Interviewer: The target is a 4'-phosphopantetheinyl transferase family protein from Actinomyces, with this sequence: MSALGIDAEPDRALSADVARALVMPADRLPDDAHALVALLCAKEAAAKAFVSMGAPTRDFRLSTVRFFDKDGFMVLGRDGHPAMNGKWRRSDGLVLAVVAVTCCDRPRF

The starting antibody Fv, numbered sequentially along each chain, is: VH: EVQLVESGGGLVQPGGSLRLSCAASGYTFIYRTMNWVRQAPGKGLEWMGWIFIFTGETIYADSVKGRFTFSLDTSKSTAYLQMNSLRAEDTAVYYCARPSSYNYFQYWGQGTLVTVSS VL: DIQMTQSPSSLSASVGDRVTITCKASQNVYKILAWYQQKPGKAPKALIYSASRLQSGVPYRFSGSGSGTDFTLTISSLQPEDFATYYCQQGLEDPETFGQGTKVEIK

Computed backbone of the complex, before any changes:
Amino acid sequence: MSALGIDAEPDRALSADVARALVMPADRLPDDAHALVALLCAKEAAAKAFVSMGAPTRDFRLSTVRFFDKDGFMVLGRDGHPAMNGKWRRSDGLVLAVVAVTCCDRPRF
Amino acid sequence: EVQLVESGGGLVQPGGSLRLSCAASGYTFIYRTMNWVRQAPGKGLEWMGWIFIFTGETIYADSVKGRFTFSLDTSKSTAYLQMNSLRAEDTAVYYCARPSSYNYFQYWGQGTLVTVSS
Amino acid sequence: DIQMTQSPSSLSASVGDRVTITCKASQNVYKILAWYQQKPGKAPKALIYSASRLQSGVPYRFSGSGSGTDFTLTISSLQPEDFATYYCQQGLEDPETFGQGTKVEIK
Repeated sequence: MSALGIDAEPDRALSADVARALVMPADRLPDDAHALVALLCAKEAAAKAFVSMGAPTRDFRLSTVRFFDKDGFMVLGRDGHPAMNGKWRRSDGLVLAVVAVTCCDRPRF
Repeated sequence: EVQLVESGGGLVQPGGSLRLSCAASGYTFIYRTMNWVRQAPGKGLEWMGWIFIFTGETIYADSVKGRFTFSLDTSKSTAYLQMNSLRAEDTAVYYCARPSSYNYFQYWGQGTLVTVSS
Repeated sequence: DIQMTQSPSSLSASVGDRVTITCKASQNVYKILAWYQQKPGKAPKALIYSASRLQSGVPYRFSGSGSGTDFTLTISSLQPEDFATYYCQQGLEDPETFGQGTKVEIK
């Protein structure tokens, strides 16, 4: 079964309080002034993909995200959930992210 | 430009203690771990664990858990490695290293040598 | 834990030779693999990240390939400054483990 998650967020700096609610130590963020928005967008896209698979709603902040390329990231699989491949970009004041289950083709914009 | 500088290495007897420092400069991004990696003479690289700069949360490799402690002084931009109950097999060059967004250690200090010998 | 196994452990080569080093992961690490060069008395230096991406300032004679469990570092024409030890590292999950190293020596 394929699953897809998509999210878009304003490309703005987030506060330290938002960072405390969002960032886990195992996350790997881009070295970028707006890396927190990229992480938020990736975690929101992952949460939407989980819902589309019929999985129970999870605290999306506990999903581990590893950015590994200019525009790529991975949501780590665990607790019986598959890993997901993601792509992200900035455009026109927004950050966009899309994820899909790794048993299938990589997501495209 | 990010720089990492280790210090505090030296000769110590088995059972002794030593504290290493990793001073960072040019480094403003706090959502990263600071990693400790060691290398015994003639051997490969051994990851020892990390401290998360934003929260102070720590993870230790099994080989050092219970004997080594990581800490931070954010006012000095410095990470510390407290080593207790040292053994001959802890003899190594100790590095601090910072991972990048691309899941590799982009920044390394020059290393500091710890020799545990009677 | 993910085990990383490099081959060979050491090799001898001449300037101008093509050198190939392999790295095998005990489980899928996708493309989250890096290669480092270390010269005696120096800290490791990153060469390749994300399996095939060249770090800034690294000569084009270095290249990386592979995904999943099997990865390769290639030096197309070995130079005198390339005699060093090379390490792979998976960055997918903690512990972010290193291979045991491959020493490249002058023949």

Designer: Every structure and every effect on binding here comes from a model, with nothing measured in an assay.

Interviewer: What is the verdict on heavy-chain serine 101 to arginine?

Designer: Strongly detrimental, by prediction. Ser101, in CDR-H3, rests against the target's Pro30, and with arginine there the model cannot place the antibody reliably. A long, charged side chain may not fit so close to that target loop.

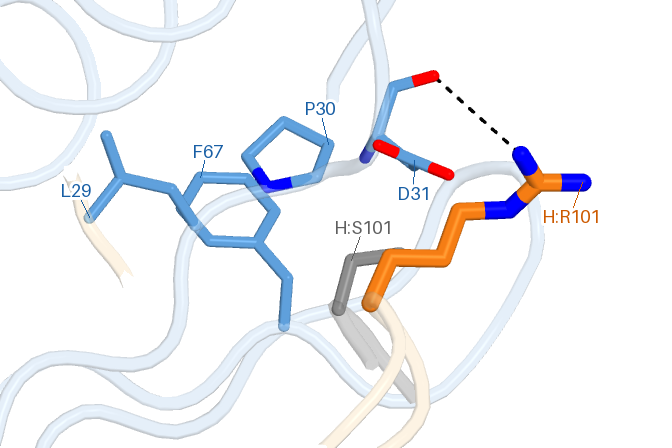
Heavy-chain serine 101 to arginine near target Leu29, Pro30, Asp31 and Phe67, with the old side chain gray, the new one orange and target residues blue. In every panel, a dashed line is a polar contact in that particular model; the text goes by what most predictions agree on, which may be fewer bonds.

Interviewer: Does the mutant with heavy-chain phenylalanine 29 to leucine hold the target as well as before?

Designer: No, it is predicted to hold less well. Phe29, in CDR-H1, touches the target's Leu29 and Ala35, while the mutant's placement is uncertain. Leucine is still hydrophobic, but may lack the ring's reach.

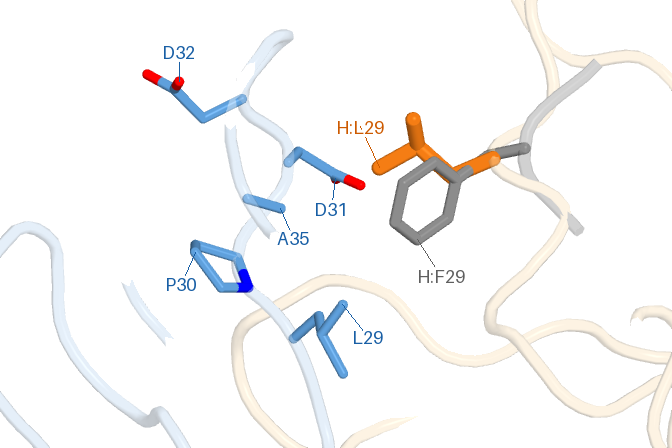
Heavy-chain phenylalanine 29 to leucine beside target Leu29, Pro30, Asp31 and Ala35.

Interviewer: Would I get a better binder by ordering heavy-chain phenylalanine 29 to asparagine, proline 99 to glycine and serine 101 to glutamate, with light-chain leucine 92 to threonine?

Designer: No, a far worse one is expected, with no dependable binding mode. The swaps put a polar group at hydrophobic Phe29, probably loosen CDR-H3, add charge beside target Pro30 and shorten the side chain touching target Leu76. Their effects cannot be separated.

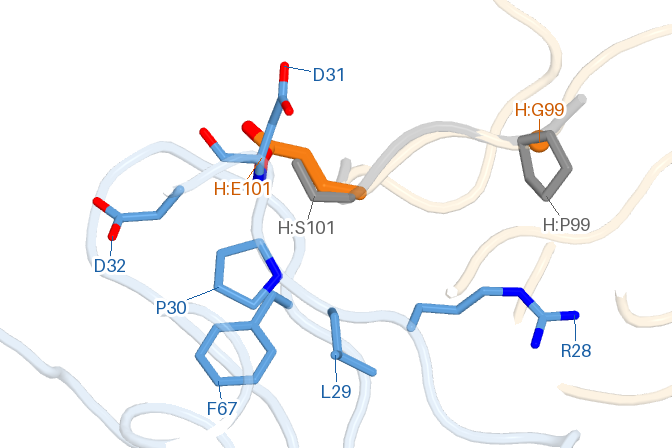
Heavy-chain serine 101 to glutamate and proline 99 to glycine near target Arg28, Pro30 and Asp31.

Interviewer: Where does heavy-chain arginine 98 to leucine land relative to the running best?

Designer: Below it in the predictions. Neither residue touches the target consistently, but heavy-chain Arg32 loses its hydrogen bond to the backbone of target Leu29. Arg98, at the base of CDR-H3, may help position its neighbors.

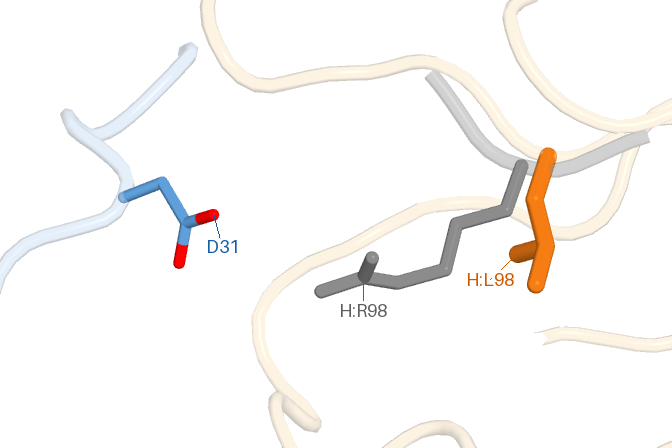
Heavy-chain arginine 98 to leucine near target Asp31.

Interviewer: What about heavy-chain phenylalanine 29 to isoleucine, phenylalanine 52 to proline and serine 101 to aspartate, plus light-chain glutamate 96 to glycine?

Designer: Predicted to be highly detrimental, and the complex becomes uncertain. Phe52 covers the target's Val23, Met24 and Pro25, and light-chain Glu96 forms salt bridges with its Arg28 and Arg66. Both side chains go, along with Phe29 and Ser101, so no single swap can be blamed.

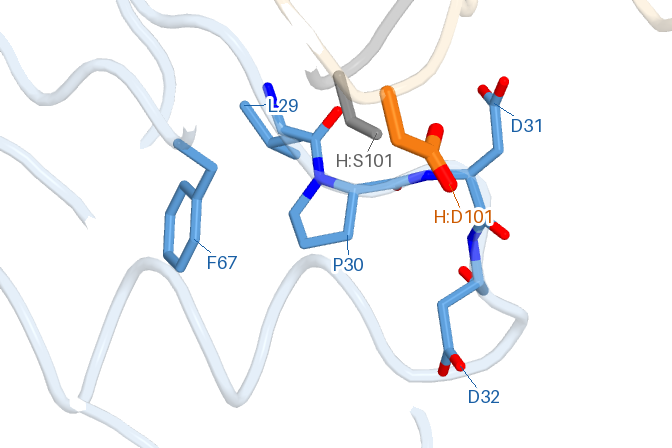
Heavy-chain serine 101 to aspartate near target Pro30 and Asp31, with the mutant laid onto the earlier design's pose.

Interviewer: Does heavy-chain phenylalanine 52 to tyrosine keep the same hold?

Designer: No, the modelled hold is much weaker, and the antibody has no clear placement. Only a hydroxyl is added, but this CDR-H2 ring lies against the nonpolar Val23, Met24 and Pro25 of the target. The hydroxyl might crowd them or be buried without a partner.

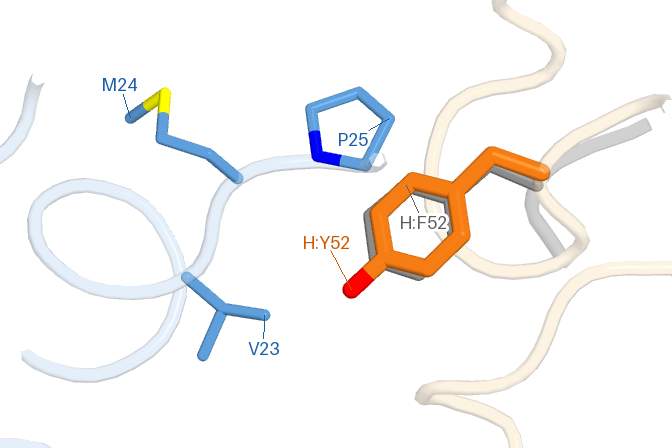
Heavy-chain phenylalanine 52 to tyrosine beside target Val23, Met24 and Pro25.

Interviewer: Would ordering heavy-chain asparagine 103 to aspartate give me a better binder?

Designer: Yes, a better one is predicted. Asn103 lies against the target's Arg28 and Arg66 and hydrogen-bonds to its Phe67 backbone. Aspartate gives up that bond but forms salt bridges with both arginines, adding a complementary charge in nearly the same shape. That seems to outweigh light-chain Glu96 losing its bridge to Arg66 and heavy-chain Phe29 leaving target Ala35. This becomes the running best.

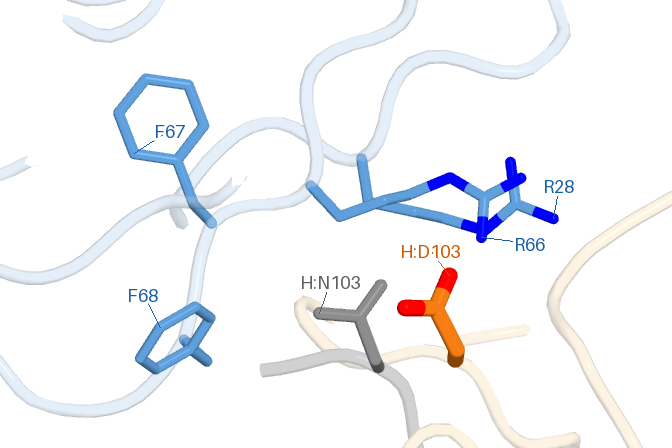
Heavy-chain asparagine 103 to aspartate with target Arg28, Arg66, Phe67 and Phe68.

Interviewer: Where do heavy-chain phenylalanine 29 to isoleucine and phenylalanine 54 to tyrosine land, combined with light-chain isoleucine 32 to valine and glycine 91 to arginine?

Designer: Far below the running best, in a prediction that settles on no firm arrangement. Phe54 normally meets the target's Ala19 and Arg20, and Ile32 its Met74. The Gly91 backbone bonds to target Arg66, so an arginine there could be repelled, though any of these swaps may contribute.

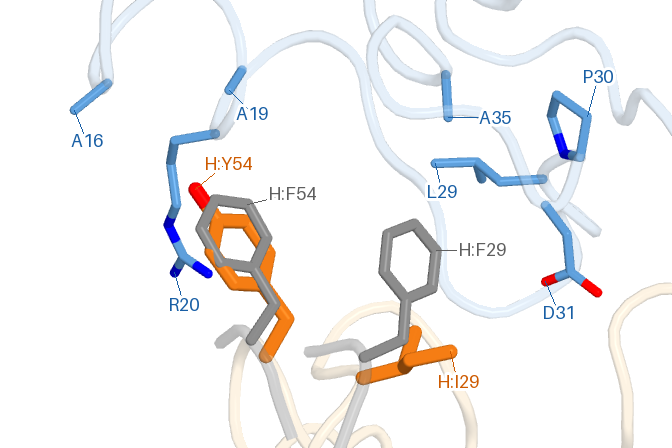
Heavy-chain phenylalanine 54 to tyrosine and phenylalanine 29 to isoleucine near target Ala19, Arg20, Leu29 and Ala35.

Interviewer: Your verdict on heavy-chain tyrosine 102 to isoleucine?

Designer: Neutral, as computed. Tyr102 touches the target's Phe68 and Asp69, and isoleucine keeps only Phe68. Heavy-chain Arg98 gains a salt bridge with target Asp31, while light-chain Ile32 loses target Met74. A hydrophobic side chain may be enough here, but we keep tyrosine.

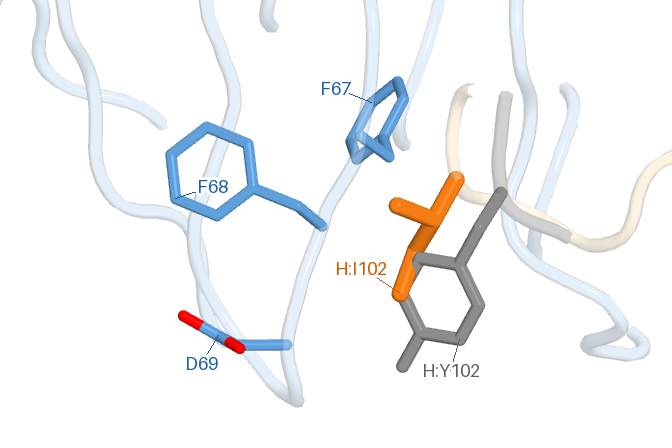
Heavy-chain tyrosine 102 to isoleucine beside target Phe67, Phe68 and Asp69.

Interviewer: Does the antibody hold on as well with heavy-chain phenylalanine 52 to tryptophan and aspartate 103 to tryptophan, plus light-chain tyrosine 30 to valine and leucine 92 to glutamate?

Designer: No, it is expected to hold far less well, and its position is unresolved. The heavy-chain swaps add bulk by target Met24 and remove the charge paired with target Arg28 and Arg66. The light-chain swaps replace side chains touching target Met74, Ala83 and Leu76. Which matters most is unknown.

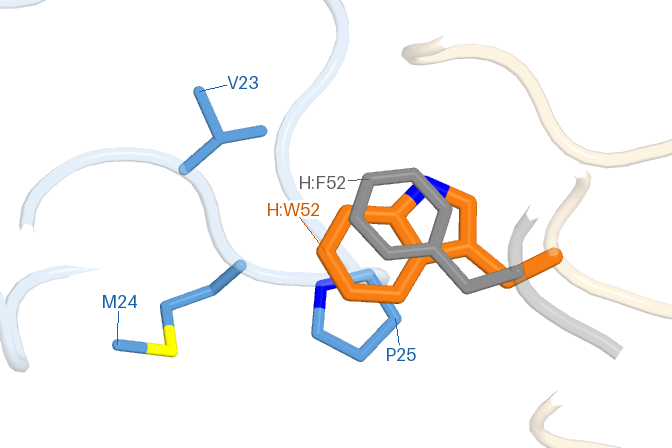
Heavy-chain phenylalanine 52 to tryptophan beside target Val23, Met24 and Pro25.

Interviewer: Should I order heavy-chain proline 99 to tyrosine for a better binder?

Designer: Yes, the model predicts a better binder. Pro99 has no lasting target contact, whereas tyrosine lies against the target's Arg28, and aromatic rings pair well with arginine's flat, positive end. Heavy-chain Ser101 also gains a hydrogen bond to the target's Asp31 backbone, and Phe29 regains target Ala35. Asp103 sits less snugly against target Arg66 but keeps its salt bridges. Tyr99 joins Asp103 in the running best.

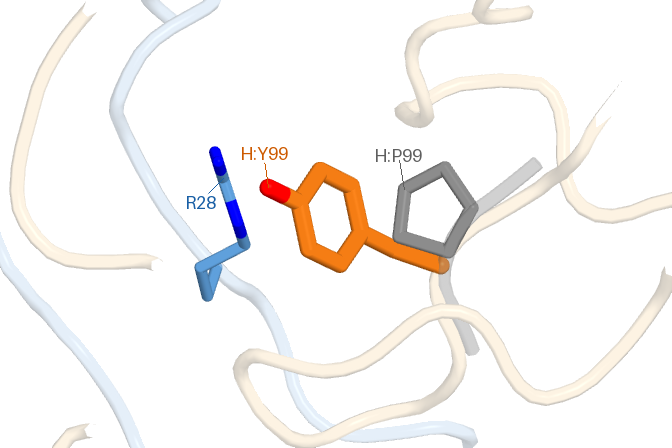
Heavy-chain proline 99 to tyrosine beside target Arg28.

Interviewer: Where does a mutant with heavy-chain tyrosine 31 to serine, phenylalanine 54 to leucine, tyrosine 99 to aspartate and aspartate 103 to asparagine land?

Designer: Far below the running best, by prediction, with no trustworthy placement. Tyr31 spans the target's Ala19, Val23, Leu29 and Leu36, a hydrophobic patch that serine could hardly cover. The rings at 54 and 99 and the charge at 103 also go, so the loss may be shared.

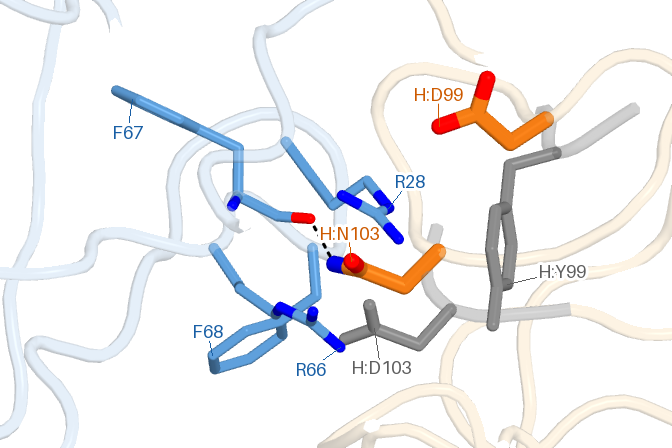
Heavy-chain aspartate 103 to asparagine and tyrosine 99 to aspartate near target Arg28, Arg66 and Phe67.

Interviewer: And the verdict on heavy-chain arginine 32 to glutamine, tyrosine 99 to threonine and aspartate 103 to asparagine, with light-chain arginine 53 to lysine?

Designer: Very detrimental in the model. Gln32 loses arginine's salt bridge to target Asp31 and its bond to the target's Leu29 backbone. Thr99 only grazes target Arg28, and Asn103 trades its salt bridges for the old bond to the target's Phe67 backbone. Lys53 touches target Asp69 without a salt bridge. New contacts elsewhere, including with target Phe68 and Lys70, apparently cannot offset the lost charge pairing.

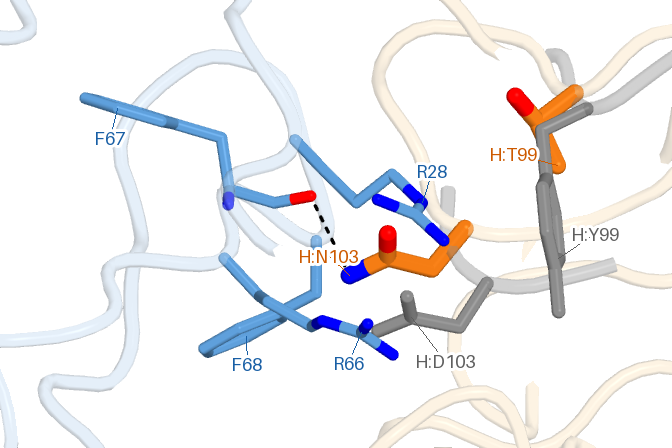
Heavy-chain aspartate 103 to asparagine and tyrosine 99 to threonine near target Arg28, Arg66 and Phe67.

Interviewer: Does light-chain lysine 31 to methionine hold the target as well?

Designer: Yes, about as well, the model says. Lys31, in CDR-L1, makes no persistent contact, while methionine reaches the target's Phe68 and Met74. That is a sensible hydrophobic match, and the contacts do not explain why it brings no gain. Lysine stays.

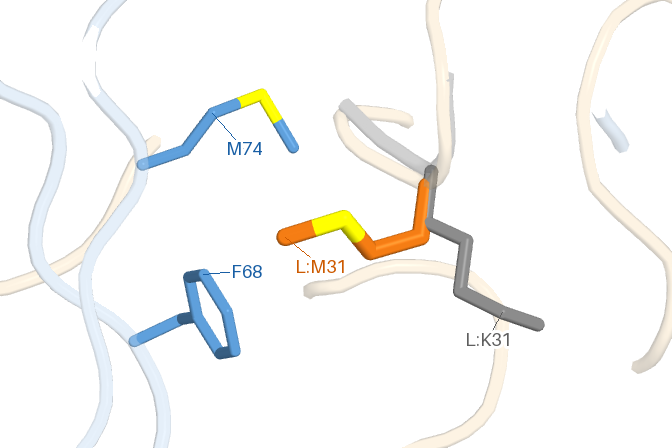
Light-chain lysine 31 to methionine beside target Phe68 and Met74.

Interviewer: Would I do better ordering heavy-chain phenylalanine 52 to valine, tyrosine 99 to leucine and serine 101 to phenylalanine, with light-chain tyrosine 30 to tryptophan?

Designer: No, the predicted binder is much worse and cannot be positioned with confidence. Rings disappear beside target Met24 and Arg28, Ser101 loses the hydroxyl available for bonding near target Asp31, and a larger ring arrives by target Met74. The cause could be lost contact, crowding or both.

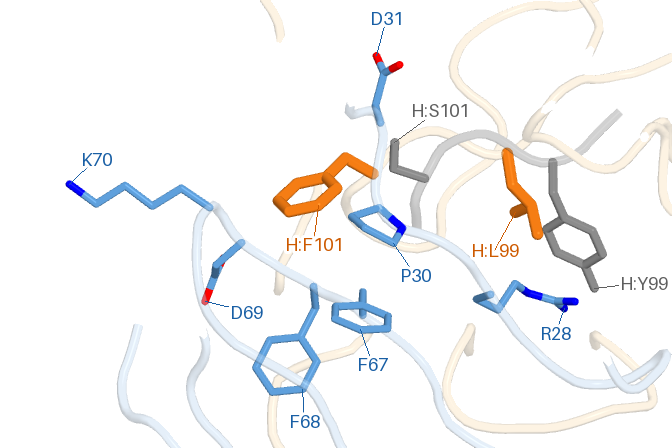
Heavy-chain serine 101 to phenylalanine and tyrosine 99 to leucine near target Arg28, Pro30, Asp31 and Phe68.

Interviewer: Where do light-chain glycine 91 to leucine, leucine 92 to glutamate, glutamate 93 to asparagine and glutamate 96 to tyrosine land together?

Designer: Above the running best in the predictions, so all are carried forward. In CDR-L3, positions 91 and 92 keep their backbone bonds to the target's Arg66. Glu92 gives up target Leu76 but adds a salt bridge and a backbone bond to target Arg78, which Asn93 just brushes. Tyr96 hydrogen-bonds to target Arg28 in place of a salt bridge. Light-chain Tyr30 picks up Leu76, while light-chain Ile32 loses target Met74 and heavy-chain Phe29 loses target Ala35. Engaging Arg78 plausibly helps, but no swap is isolated, and Glu92 also appears in an earlier mutant that fares badly.

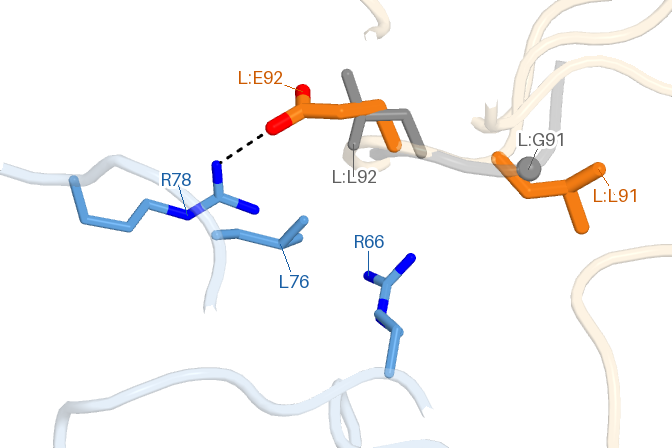
Light-chain leucine 92 to glutamate and glycine 91 to leucine with target Arg66, Leu76 and Arg78.

Interviewer: What is the verdict on heavy-chain aspartate 103 to histidine?

Designer: Severely detrimental, by prediction, leaving the binding mode in doubt. Histidine removes the negative charge between the target's Arg28 and Arg66. Since neutral asparagine is tolerated there in the starting design, the ring's bulk probably hurts too.

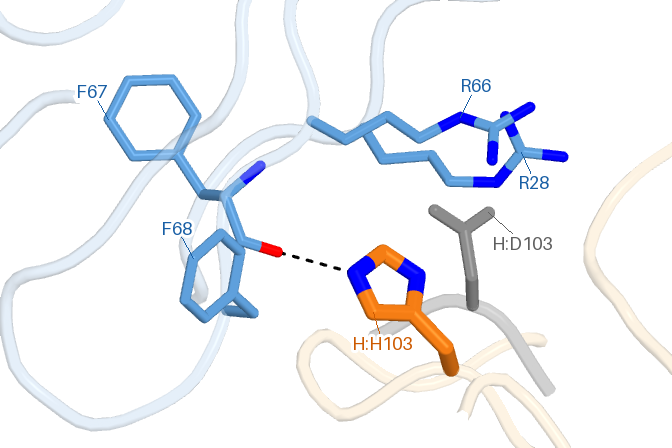
Heavy-chain aspartate 103 to histidine with target Arg28, Arg66, Phe67 and Phe68.

Interviewer: Which design comes out best overall?

Designer: The one with heavy-chain Tyr99 and Asp103 and light-chain Leu91, Glu92, Asn93 and Tyr96. It is predicted to bind far better than the start, with moderate confidence in its interface. Its sequence is: VH: EVQLVESGGGLVQPGGSLRLSCAASGYTFIYRTMNWVRQAPGKGLEWMGWIFIFTGETIYADSVKGRFTFSLDTSKSTAYLQMNSLRAEDTAVYYCARYSSYDYFQYWGQGTLVTVSS VL: DIQMTQSPSSLSASVGDRVTITCKASQNVYKILAWYQQKPGKAPKALIYSASRLQSGVPYRFSGSGSGTDFTLTISSLQPEDFATYYCQQLENDPYTFGQGTKVEIK

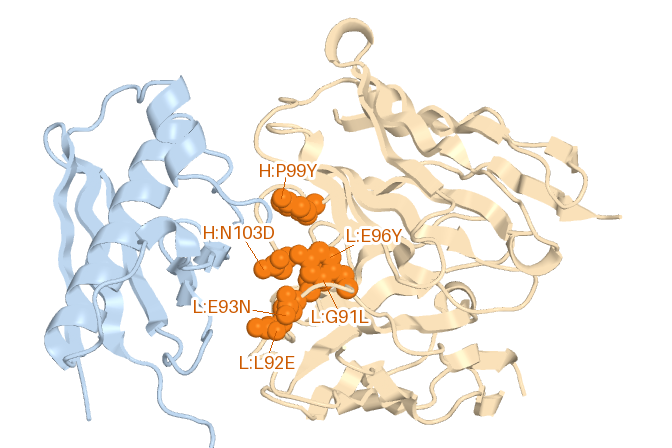
The final complex, with the target pale blue, the binder pale orange and side chains that differ from the start as orange spheres.

Interviewer: So what does this target want from a binder?

Designer: The predictions favor acidic and aromatic partners for its arginines. Heavy-chain Asp103 bridges target Arg28 and Arg66, heavy-chain Tyr99 and light-chain Tyr96 also meet Arg28, and light-chain Glu92 pairs with target Arg78. The light-chain backbone at 91 and 92 holds Arg66, and light-chain Arg53 complements target Asp69.

They also favor rings over the nonpolar surfaces: heavy-chain Tyr31, Trp50, Phe52 and Phe54 across the target's Ala19 to Pro25 stretch, and light-chain Tyr30 by target Met74 and Leu76. Heavy-chain 102 accepts tyrosine or isoleucine against target Phe68.

On the heavy chain, they favor keeping Ser101 small, and keeping Phe29 and Arg98 even though neither is a steady contact in the final interface. The swaps to avoid there are leucine at 29 or 98, arginine at 101, histidine at 103 and even the added hydroxyl of tyrosine at 52.